Biochemist: A tyrosine in a target loop, between a methionine and a lysine, meets both chains of this antibody Fv. The target is a CpXC domain-containing protein from Methanosarcina, possibly just one domain of it.

Target: MNNTKSCEVRCTKCRNWFSSQLLQFEDEESFLHSIMYKNREPCPYCNAVVTYDKEIMRFVEKDGTGKVVKETRYLYDF

Starting antibody: VH: QVQLQESGPGLVKPSETLSLTCTVSGGSISNYYLSWIRQPPGKGLEWIGYIIPLVLANYNPSLKSRVTISVDTAKNQFSLNLNSVTAADTAVYYCARENPNVKPRRGKPEIENVWGQGTPVTVSS VL: DIVMTQSPLSLPVTPGEPASMSCRSSQSLLNSLGYSLLDWYLQKPGQSPQLLIYLNSFRRSGVSDRFSGSGSGTNFTLKISRVEAEDVGVYYCMQSYNPTETFGPGTKVDIK

Predicted complex (target, then binder):
Amino acid sequence: MNNTKSCEVRCTKCRNWFSSQLLQFEDEESFLHSIMYKNREPCPYCNAVVTYDKEIMRFVEKDGTGKVVKETRYLYDF
Amino acid sequence: QVQLQESGPGLVKPSETLSLTCTVSGGSISNYYLSWIRQPPGKGLEWIGYIIPLVLANYNPSLKSRVTISVDTAKNQFSLNLNSVTAADTAVYYCARENPNVKPRRGKPEIENVWGQGTPVTVSS
Amino acid sequence: DIVMTQSPLSLPVTPGEPASMSCRSSQSLLNSLGYSLLDWYLQKPGQSPQLLIYLNSFRRSGVSDRFSGSGSGTNFTLKISRVEAEDVGVYYCMQSYNPTETFGPGTKVDIK
């Protein structure tokens, strides 16, 4: 099955990763070069409103079983 | 081009509900900040609140008990309801649409920020 | 809530000369990537507000390079390198760091 790509945010309250409903990137390069503006979303697990920038985000590729096979983080790639 | 147009009554009696609608043409309302802002005569801008459809709504704490912003995706519209109005609610009311997502830096990034022309509302005592 | 203040509230200007105005926030607007979530709007007479500067220092497409934003954290400045007649109006700063967004009171720019 084809791998899927998504942008995820780490909830600052419950620490779960959740998929962003507001941000979509074609690839990891677009993610790394983006400028964040007014990034706020409710966590689907605990309902905390997370204000975020790239420090607590990741761009991930998952296989058909949902396993993360590639992870790109802004701070990780320094 | 994306255009926003406010509509609604220009005169509202005290204690009644002010209802305004913003119609968006030339673009989507999904995944955008959809805001209401007002400006009393001769005064500055006051943020009322915003909604991101199906995601989040936030309101000015001073108005929160009286204000609701709602969305009609089928009509590509969003609306403001302000309950129990007084003369202090007399203002020009603006709607606005902003993107929460800024395009990648490799090209020149383009923020989306579009306002309606504004609609005057008078609350007559 | 974040309180925004601006000075001066009234700024008489002479065409061809530089102009400067300030905005202050009651707390830092700086995010962890080093951007300040501070925008500048201009409302020309009889018009809706228009965004000039976002994230403190980025000019919106089509905005003259005569406009520049500077500062960081809690203290911000908008500069016009050479004032033109079409620059008259009220300039508002606005913070979007907090989900409860707030405008400053405005600086009214008029020709002397």
């Amino acid at each position: 099955m084809n791998n899927t790509k998504s942008c995820e945010v780490r909830c600052t309250k419950c620490r779960n990763w959740f998929s962003s409903q507001l941000l979509q990137f074609e690839d990891e390069e677009s993610f790394l070069h983006s400028i964040m503006y007014k990034n706020r979303e409710p966590c689907p697990y605990c309902n905390a409103v997370v204000t975020y920038d790239k420090e607590i985000m990741r761009f991930v590729e998952k296989d058909g079983t949902g396993k993360v096979v590639k992870e790109t983080r802004y701070l990780y790639d320094f | 081009q994306v255009q926003l147009q406010e509509s609604g009554p220009g005169l509202v009696k005290p204690s009644e509900t002010l209802s305004l609608t913003c119609t968006v043409s030339g673009g989507s309302i999904s995944n955008y900040y959809l805001s209401w802002i007002r400006q009393p005569p001769g005064k500055g801008l006051e943020w009322i609140g915003y909604i991101i459809p199906l995601v989040l709504a936030n309101y000015n704490p001073s108005l929160k008990s009286r204000v609701t912003i709602s969305v009609d995706t089928a009509k590509n519209q969003f609306s403001l309801n302000l309950n129990s109005v007084t003369a202090a609610d007399t203002a020009v009311y603006y709607c606005a649409r902003e993107n929460p997502n800024v395009k990648p830096r490799r090209g020149k990034p383009e923020i989306e920020n579009v306002w309606g022309q504004g609609t005057p509302v008078t609350v007559s005592s | 809530d974040i309180v925004m203040t601006q000075s001066p509230l009234s700024l008489p200007v002479t065409p061809g000369e530089p102009a400067s105005m300030s905005c202050r926030s009651s707390q830092s607007l700086l995010n962890s990537l080093g951007y300040s979530l501070l925008d500048w709007y201009l409302q020309k007479p009889g018009q809706s507000p228009q965004l000039l500067i976002y994230l403190n220092s980025f000019r919106r497409s089509g905005v003259s390079d005569r406009f520049s934003g500077s500062g960081s954290g809690t203290n911000f400045t908008l500069k016009i390198s050479r004032v033109e007649a079409e620059d008259v109006g009220v300039y508002y700063c606005m913070q979007s760091y907090n989900p409860t967004e707030t405008f400053g009171p405005g600086t009214k720019v008029d020709i002397k």

How does the antibody sit on it?

Structural biologist: That tyrosine, Tyr37, lies against CDR-H3 and the light chain. CDR-H2 covers Leu22, while CDR-L1 reaches Asp53 through Glu55. H: and L: mark the heavy and light chains, unprefixed residues are the target's, and numbering is sequential along each chain. All these structures and binding effects come from computation rather than measurement.

Biochemist: What does L:L33E in CDR-L1 do to target engagement?

Structural biologist: Engagement is predicted to be much stronger. Leucine rests against Asp53, Lys54 and Tyr74, whereas glutamate hydrogen-bonds to the backbone of Met36 and Lys54. Those bonds seem to outweigh the nearby negative charge of Asp53. This mutant becomes the parent sequence, on which further changes are made.

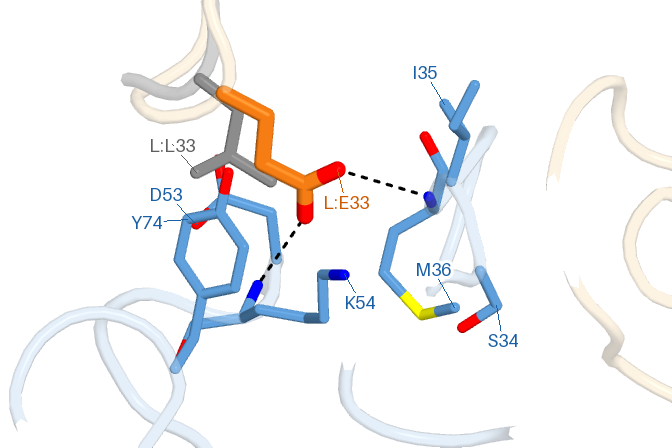
L:L33E is shown with the old side chain gray, the new one orange, and target residues including Met36, Asp53 and Lys54 blue. Dashes in these pictures mark polar contacts in a single prediction; the text follows the consensus of the predictions, so the two can differ.

Biochemist: Does L:E33T improve binding, or is it a liability?

Structural biologist: It's a predicted liability. Threonine touches Lys54 and Tyr74 but makes neither backbone bond, probably because it is too short. Glutamate stays.

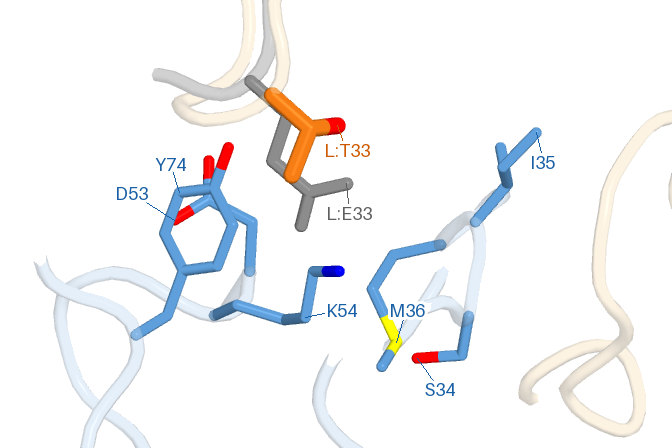
L:E33T is shown near Met36, Lys54 and Tyr74.

Biochemist: Briefly, what is the expected effect of H:E98R in CDR-H3?

Structural biologist: It is expected to enhance binding. The salt bridge to Lys38 disappears and arginine only grazes Tyr37, so its own contacts don't explain the gain. The pose shifts, however: H:Tyr33 trades its bonds to Arg40 and the Lys38 backbone for a bond to Asn39, H:Val55 meets Glu41, and H:Pro100 meets Leu22. The benefit may lie in that rearrangement. The change joins the parent sequence.

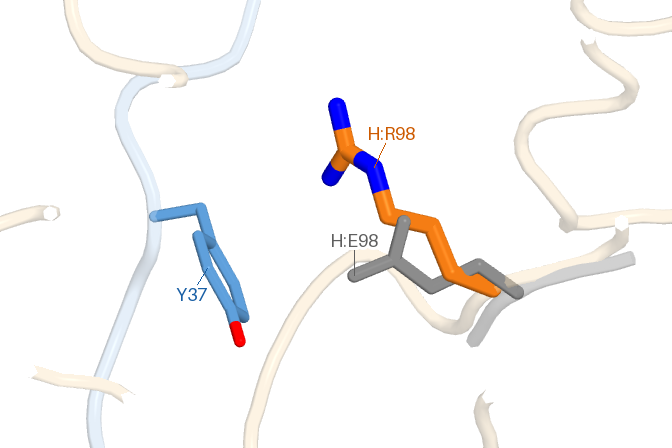
H:E98R is shown beside Tyr37, with the old binder laid onto the new pose.

Biochemist: Tell me plainly whether H:Y33F helps or harms.

Structural biologist: It harms predicted binding badly. Without the hydroxyl, this CDR-H1 residue cannot hydrogen-bond to Asn39, and the ring leans on Leu22 instead. Nonpolar contact apparently cannot replace that bond, so tyrosine stays.

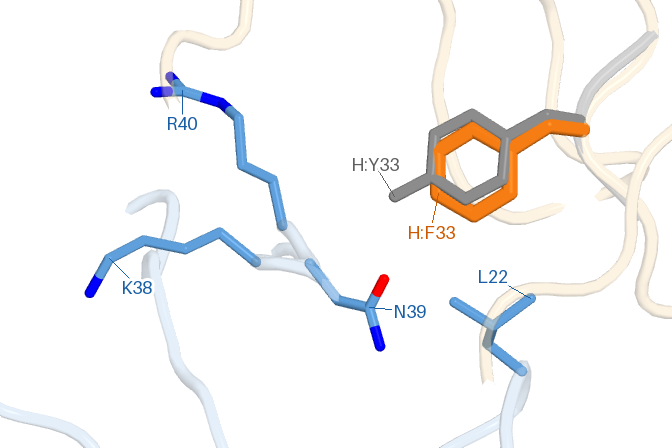
H:Y33F is shown with Leu22, Lys38, Asn39 and Arg40.

Biochemist: Predict the consequence of H:L54T in CDR-H2.

Structural biologist: Probably no change in modelled engagement. Leucine just brushes Gln21, and threonine hydrogen-bonds to it. Such a bond may gain little over bonding to water. The parent sequence stands.

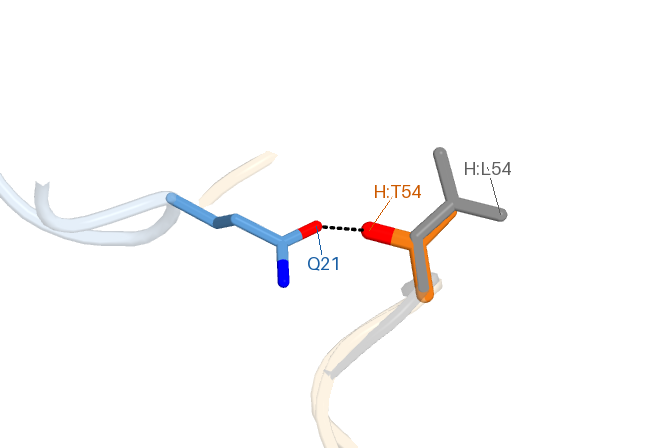
H:L54T is shown next to Gln21.

Biochemist: Is L:S96A in CDR-L3 an improvement or a liability?

Structural biologist: Neither; it's predicted to be neutral. Serine skims Tyr37 and Lys38. Alanine settles against Tyr37, but H:Val102 loses contact with that residue, perhaps an even trade. The change isn't kept.

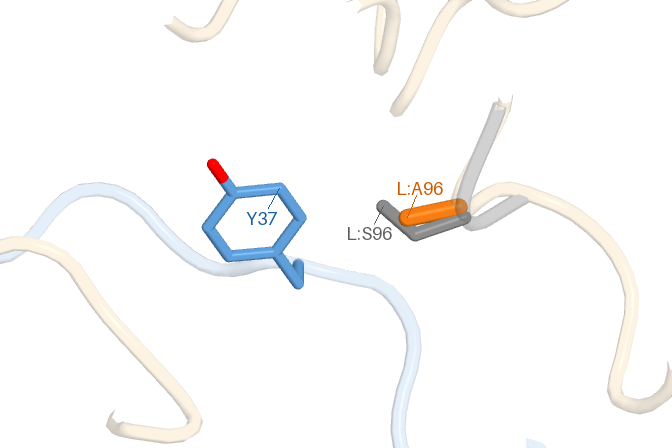
L:S96A is shown beside Tyr37.

Biochemist: What effect should I expect from H:V55A with L:S32L?

Structural biologist: They are expected to diminish binding sharply. In CDR-H2, alanine gives up valine's contact with Glu41 and hardly reaches Pro42. In CDR-L1, leucine still touches Glu55 but loses serine's hydrogen bonds to Asp53. Either loss could be responsible, and neither change is kept.

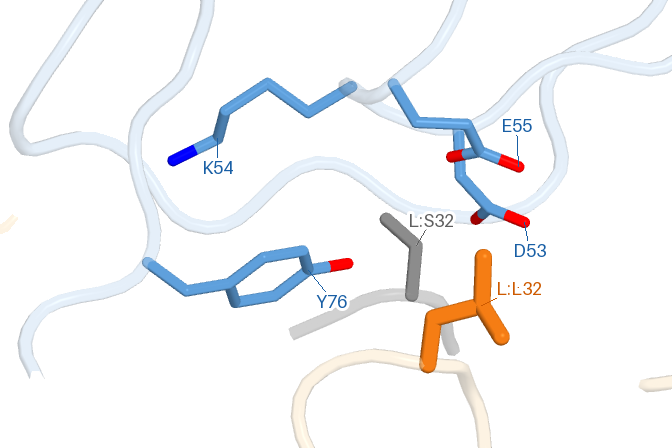
L:S32L is shown with Asp53, Lys54 and Glu55.

Biochemist: Does L:R60F in CDR-L2 help or harm?

Structural biologist: Neither, really, in the prediction. Neither arginine nor phenylalanine makes lasting contact with the target, which may be why such different side chains fare alike. The parent sequence is unchanged.

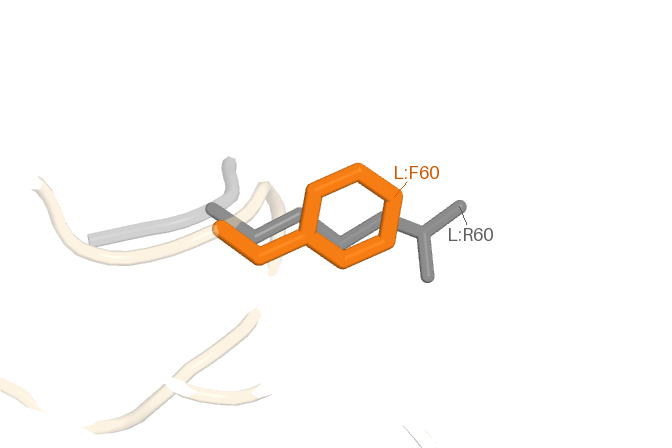
L:R60F is shown with no target residue close enough to draw.

Biochemist: What is the consequence of L:L37K for engagement?

Structural biologist: Much weaker engagement is predicted. Both side chains lie against Tyr37 and Lys38 from CDR-L1, but lysine brings positive charge toward Lys38, which is plausibly unfavorable. CDR-H3 also loses the backbone bond from H:Pro100 to Tyr37 and the bond from H:Asn101 to Ser34. Leucine stays.

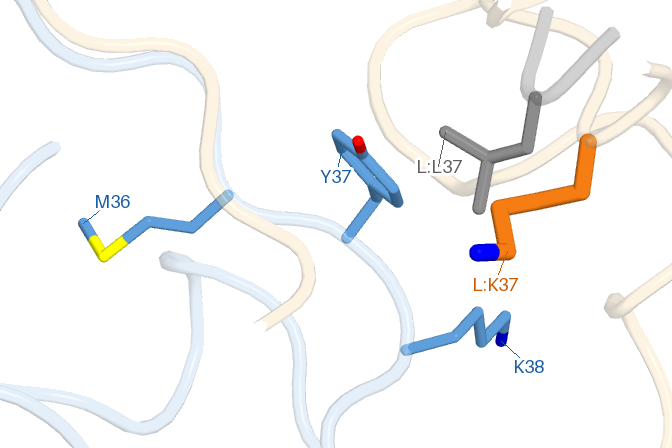
L:L37K is shown with Met36, Tyr37 and Lys38.

Biochemist: Does L:L55Y improve binding, or is it a liability?

Structural biologist: It's a serious liability, as modelled. This CDR-L2 leucine touches both Ile35 and Tyr37, while tyrosine retains only Ile35. Bonding to the Tyr37 backbone also passes from H:Pro100 to H:Asn101, suggesting that the larger ring disturbs the fit around it. The mutant is set aside.

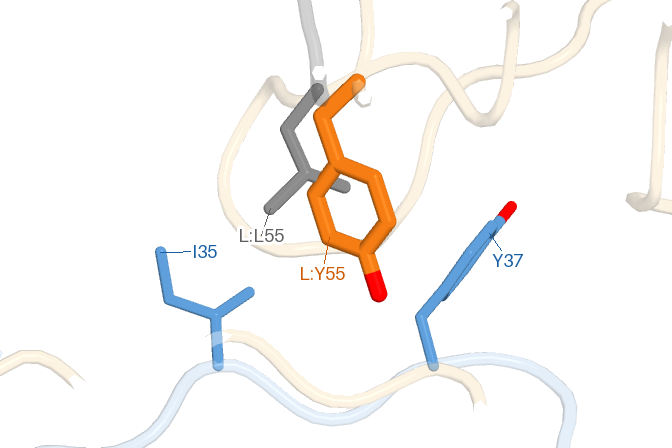
L:L55Y is shown beside Ile35 and Tyr37.

Biochemist: In short, what is expected of H:N101M in CDR-H3?

Structural biologist: It is expected to have essentially no effect. Methionine keeps the contacts with Leu23 and Met36 and adds Phe25, but sacrifices asparagine's hydrogen bond to Ser34. The gain and loss may cancel. Asparagine stays.

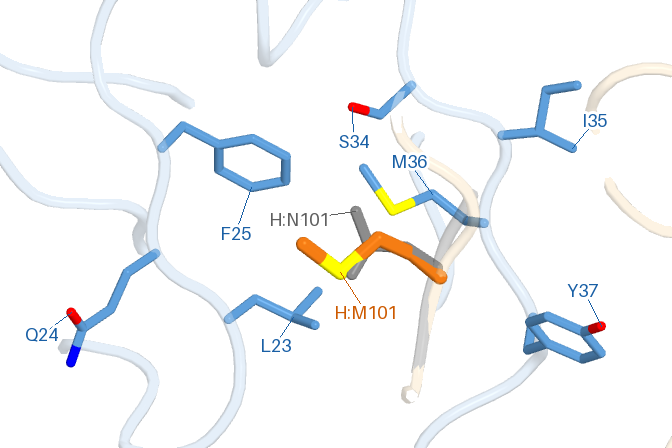
H:N101M is shown among Leu23, Phe25, Ser34 and Met36.

Biochemist: Tell me whether H:Y33L helps or harms.

Structural biologist: It harms computed binding. Leucine loses the Asn39 bond and finds no stable contact of its own. As with phenylalanine, that points to the tyrosine hydroxyl, although the contacts don't explain why leucine costs less. Tyrosine remains.

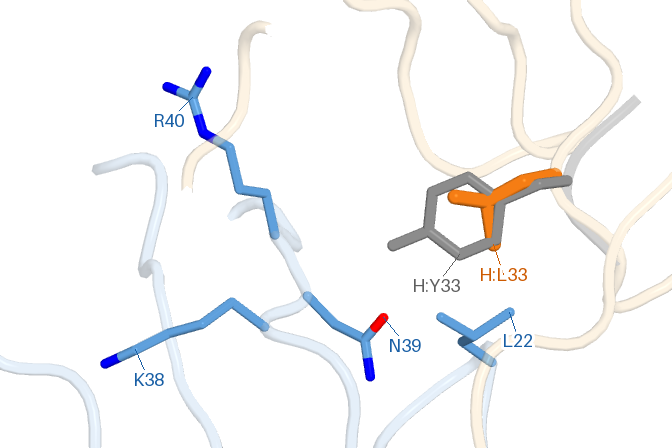
H:Y33L is shown with Leu22, Lys38, Asn39 and Arg40.

Biochemist: Predict what H:V102W in CDR-H3 does to engagement.

Structural biologist: It is expected to become far weaker. Tryptophan preserves the backbone pairing with Ile35 and the Tyr37 contact, and adds Met36. But valine's backbone bond to Ser34 goes, and H:Lys103 leaves Phe25. The bulk may unsettle the loop, and the change is dropped.

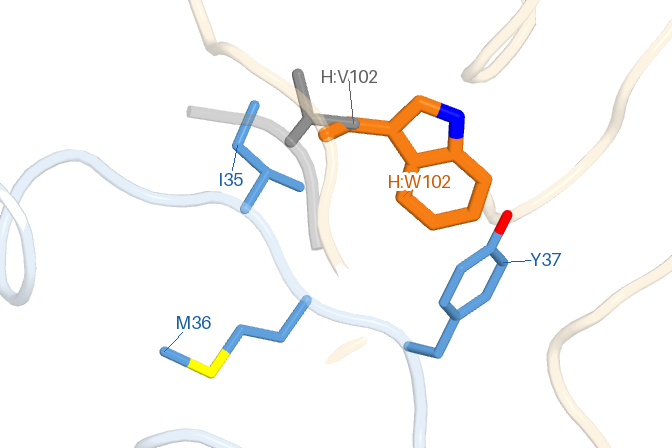
H:V102W is shown beside Ile35, Met36 and Tyr37.

Biochemist: Are H:L56P and H:K103Y together an improvement or a liability?

Structural biologist: A liability, by prediction. In CDR-H2, proline touches Pro42 where leucine touches Arg40. In CDR-H3, tyrosine lies along Ser30, His33 and Ser34, giving up lysine's Phe25 contact and its bond to the Gln24 backbone. Their effects can't be separated, and the parent sequence takes neither.

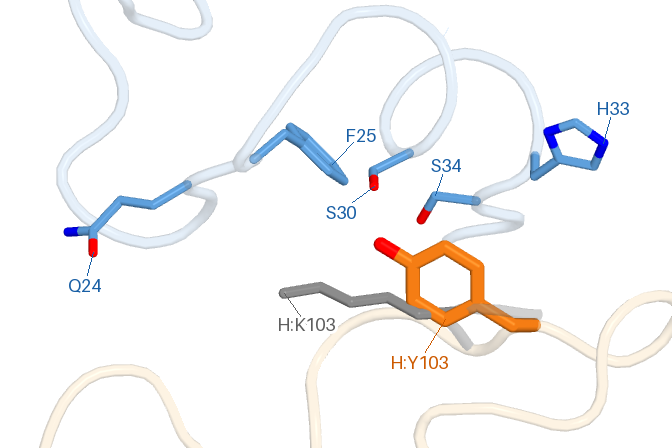
H:K103Y is shown with Gln24, Phe25, Ser30, His33 and Ser34.

Biochemist: What is the expected effect of L:S32F with L:Y35G, both in CDR-L1?

Structural biologist: They are expected to diminish binding. Phenylalanine spreads over Asp53, Lys54 and Glu55 without serine's hydrogen bonds to Asp53, while glycine removes the ring that rests on Ile35. Either could account for the decline. Neither is carried forward.

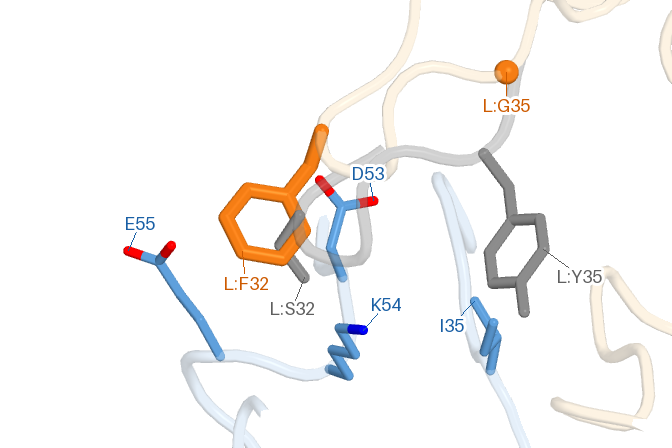
L:S32F and L:Y35G are shown with Ile35, Asp53, Lys54 and Glu55.

Biochemist: Plainly, does H:N31R with H:V55I help or harm?

Structural biologist: It helps predicted binding. In CDR-H1, asparagine's bonds to the backbone of Gln21 and Leu22 give way to arginine lying across Gln21, Leu22 and Gln24. Isoleucine keeps valine's Glu41 contact and also reaches Gln21 and Leu22. Fuller coverage of that loop may explain the gain, though neither change can take the credit alone. Both enter the parent sequence.

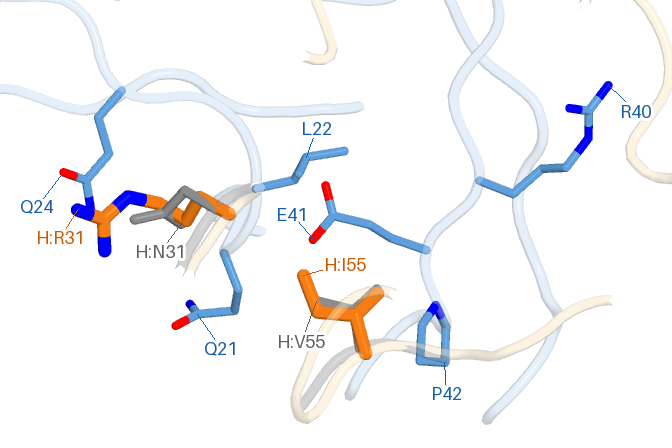
H:N31R and H:V55I are shown with Gln21, Leu22, Gln24 and Glu41.

Biochemist: What do H:R31F and H:P100F together mean for engagement?

Structural biologist: Much weaker engagement, as modelled. H:Phe31 only grazes Gln21, losing arginine's broad contact. H:Phe100 still meets Leu22 and Leu23, but its backbone bonds to Asn39 instead of Tyr37. Lost coverage or a reshaped CDR-H3 could be to blame. Both changes are dropped.

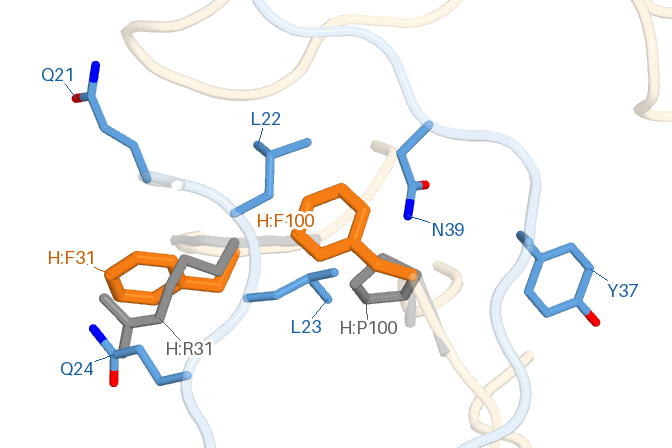
H:R31F and H:P100F are shown with Gln21, Leu22, Leu23, Tyr37 and Asn39.

Biochemist: Does H:Y33V with L:L55V improve binding, or is it a liability?

Structural biologist: It's a predicted liability. H:Val33 loses the Asn39 bond and has no persistent contact, while L:Val55 keeps Ile35 but no longer reaches Tyr37. Both losses echo earlier mutants at these positions, although their shares here are unknown. The parent sequence stands.

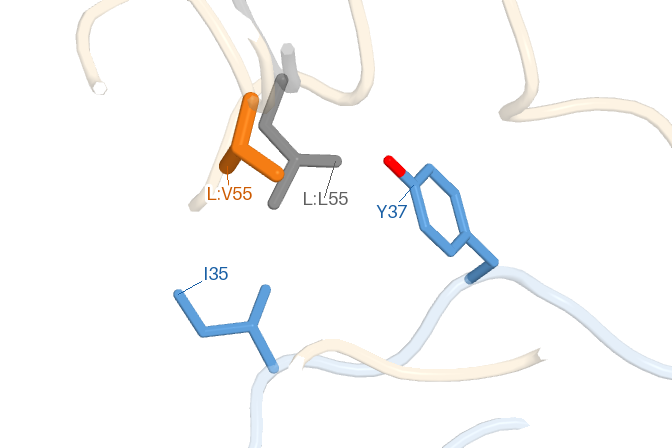
L:L55V is shown beside Ile35 and Tyr37.

Biochemist: Which design comes out best overall?

Structural biologist: The one carrying L:L33E, H:E98R, H:N31R and H:V55I. It is predicted to bind far better than the starting antibody, and its interface is modelled with confidence.

Final antibody: VH: QVQLQESGPGLVKPSETLSLTCTVSGGSISRYYLSWIRQPPGKGLEWIGYIIPLILANYNPSLKSRVTISVDTAKNQFSLNLNSVTAADTAVYYCARRNPNVKPRRGKPEIENVWGQGTPVTVSS VL: DIVMTQSPLSLPVTPGEPASMSCRSSQSLLNSEGYSLLDWYLQKPGQSPQLLIYLNSFRRSGVSDRFSGSGSGTNFTLKISRVEAEDVGVYYCMQSYNPTETFGPGTKVDIK

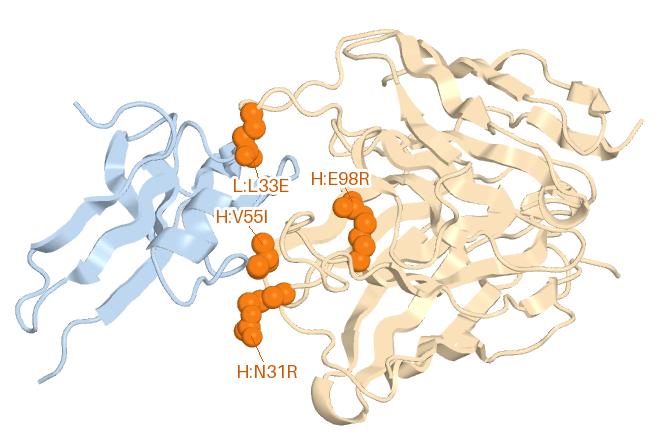
The whole final complex is shown with the target pale blue, the binder pale orange, and side chains that differ from the start as orange spheres.

Biochemist: So what does this target want from a binder?

Structural biologist: The predictions favor a close fit along Ser34 to Arg40, with moderately sized nonpolar residues around Ile35 and Tyr37. L:Leu37 and L:Leu55 supply side-chain contact, while H:Pro100 and H:Val102 pair with the target's backbone.

Around that core they favor well-placed polar groups: the H:Tyr33 hydroxyl for Asn39, L:Glu33 for the Met36 backbone and, in the final model, a salt bridge to Lys54, and probably L:Ser32 for Asp53. They also favor covering Gln21 and Leu22, as H:Arg31 and H:Ile55 do jointly, and the pose that accompanies H:Arg98, even at the cost of a salt bridge.

They disfavor lysine in place of L:Leu37, large aromatics in place of L:Leu55 or H:Val102, and replacements that remove the hydrogen bonds of H:Tyr33 or L:Glu33. An added contact is not enough by itself, so weigh it against what the rest of the interface gives up.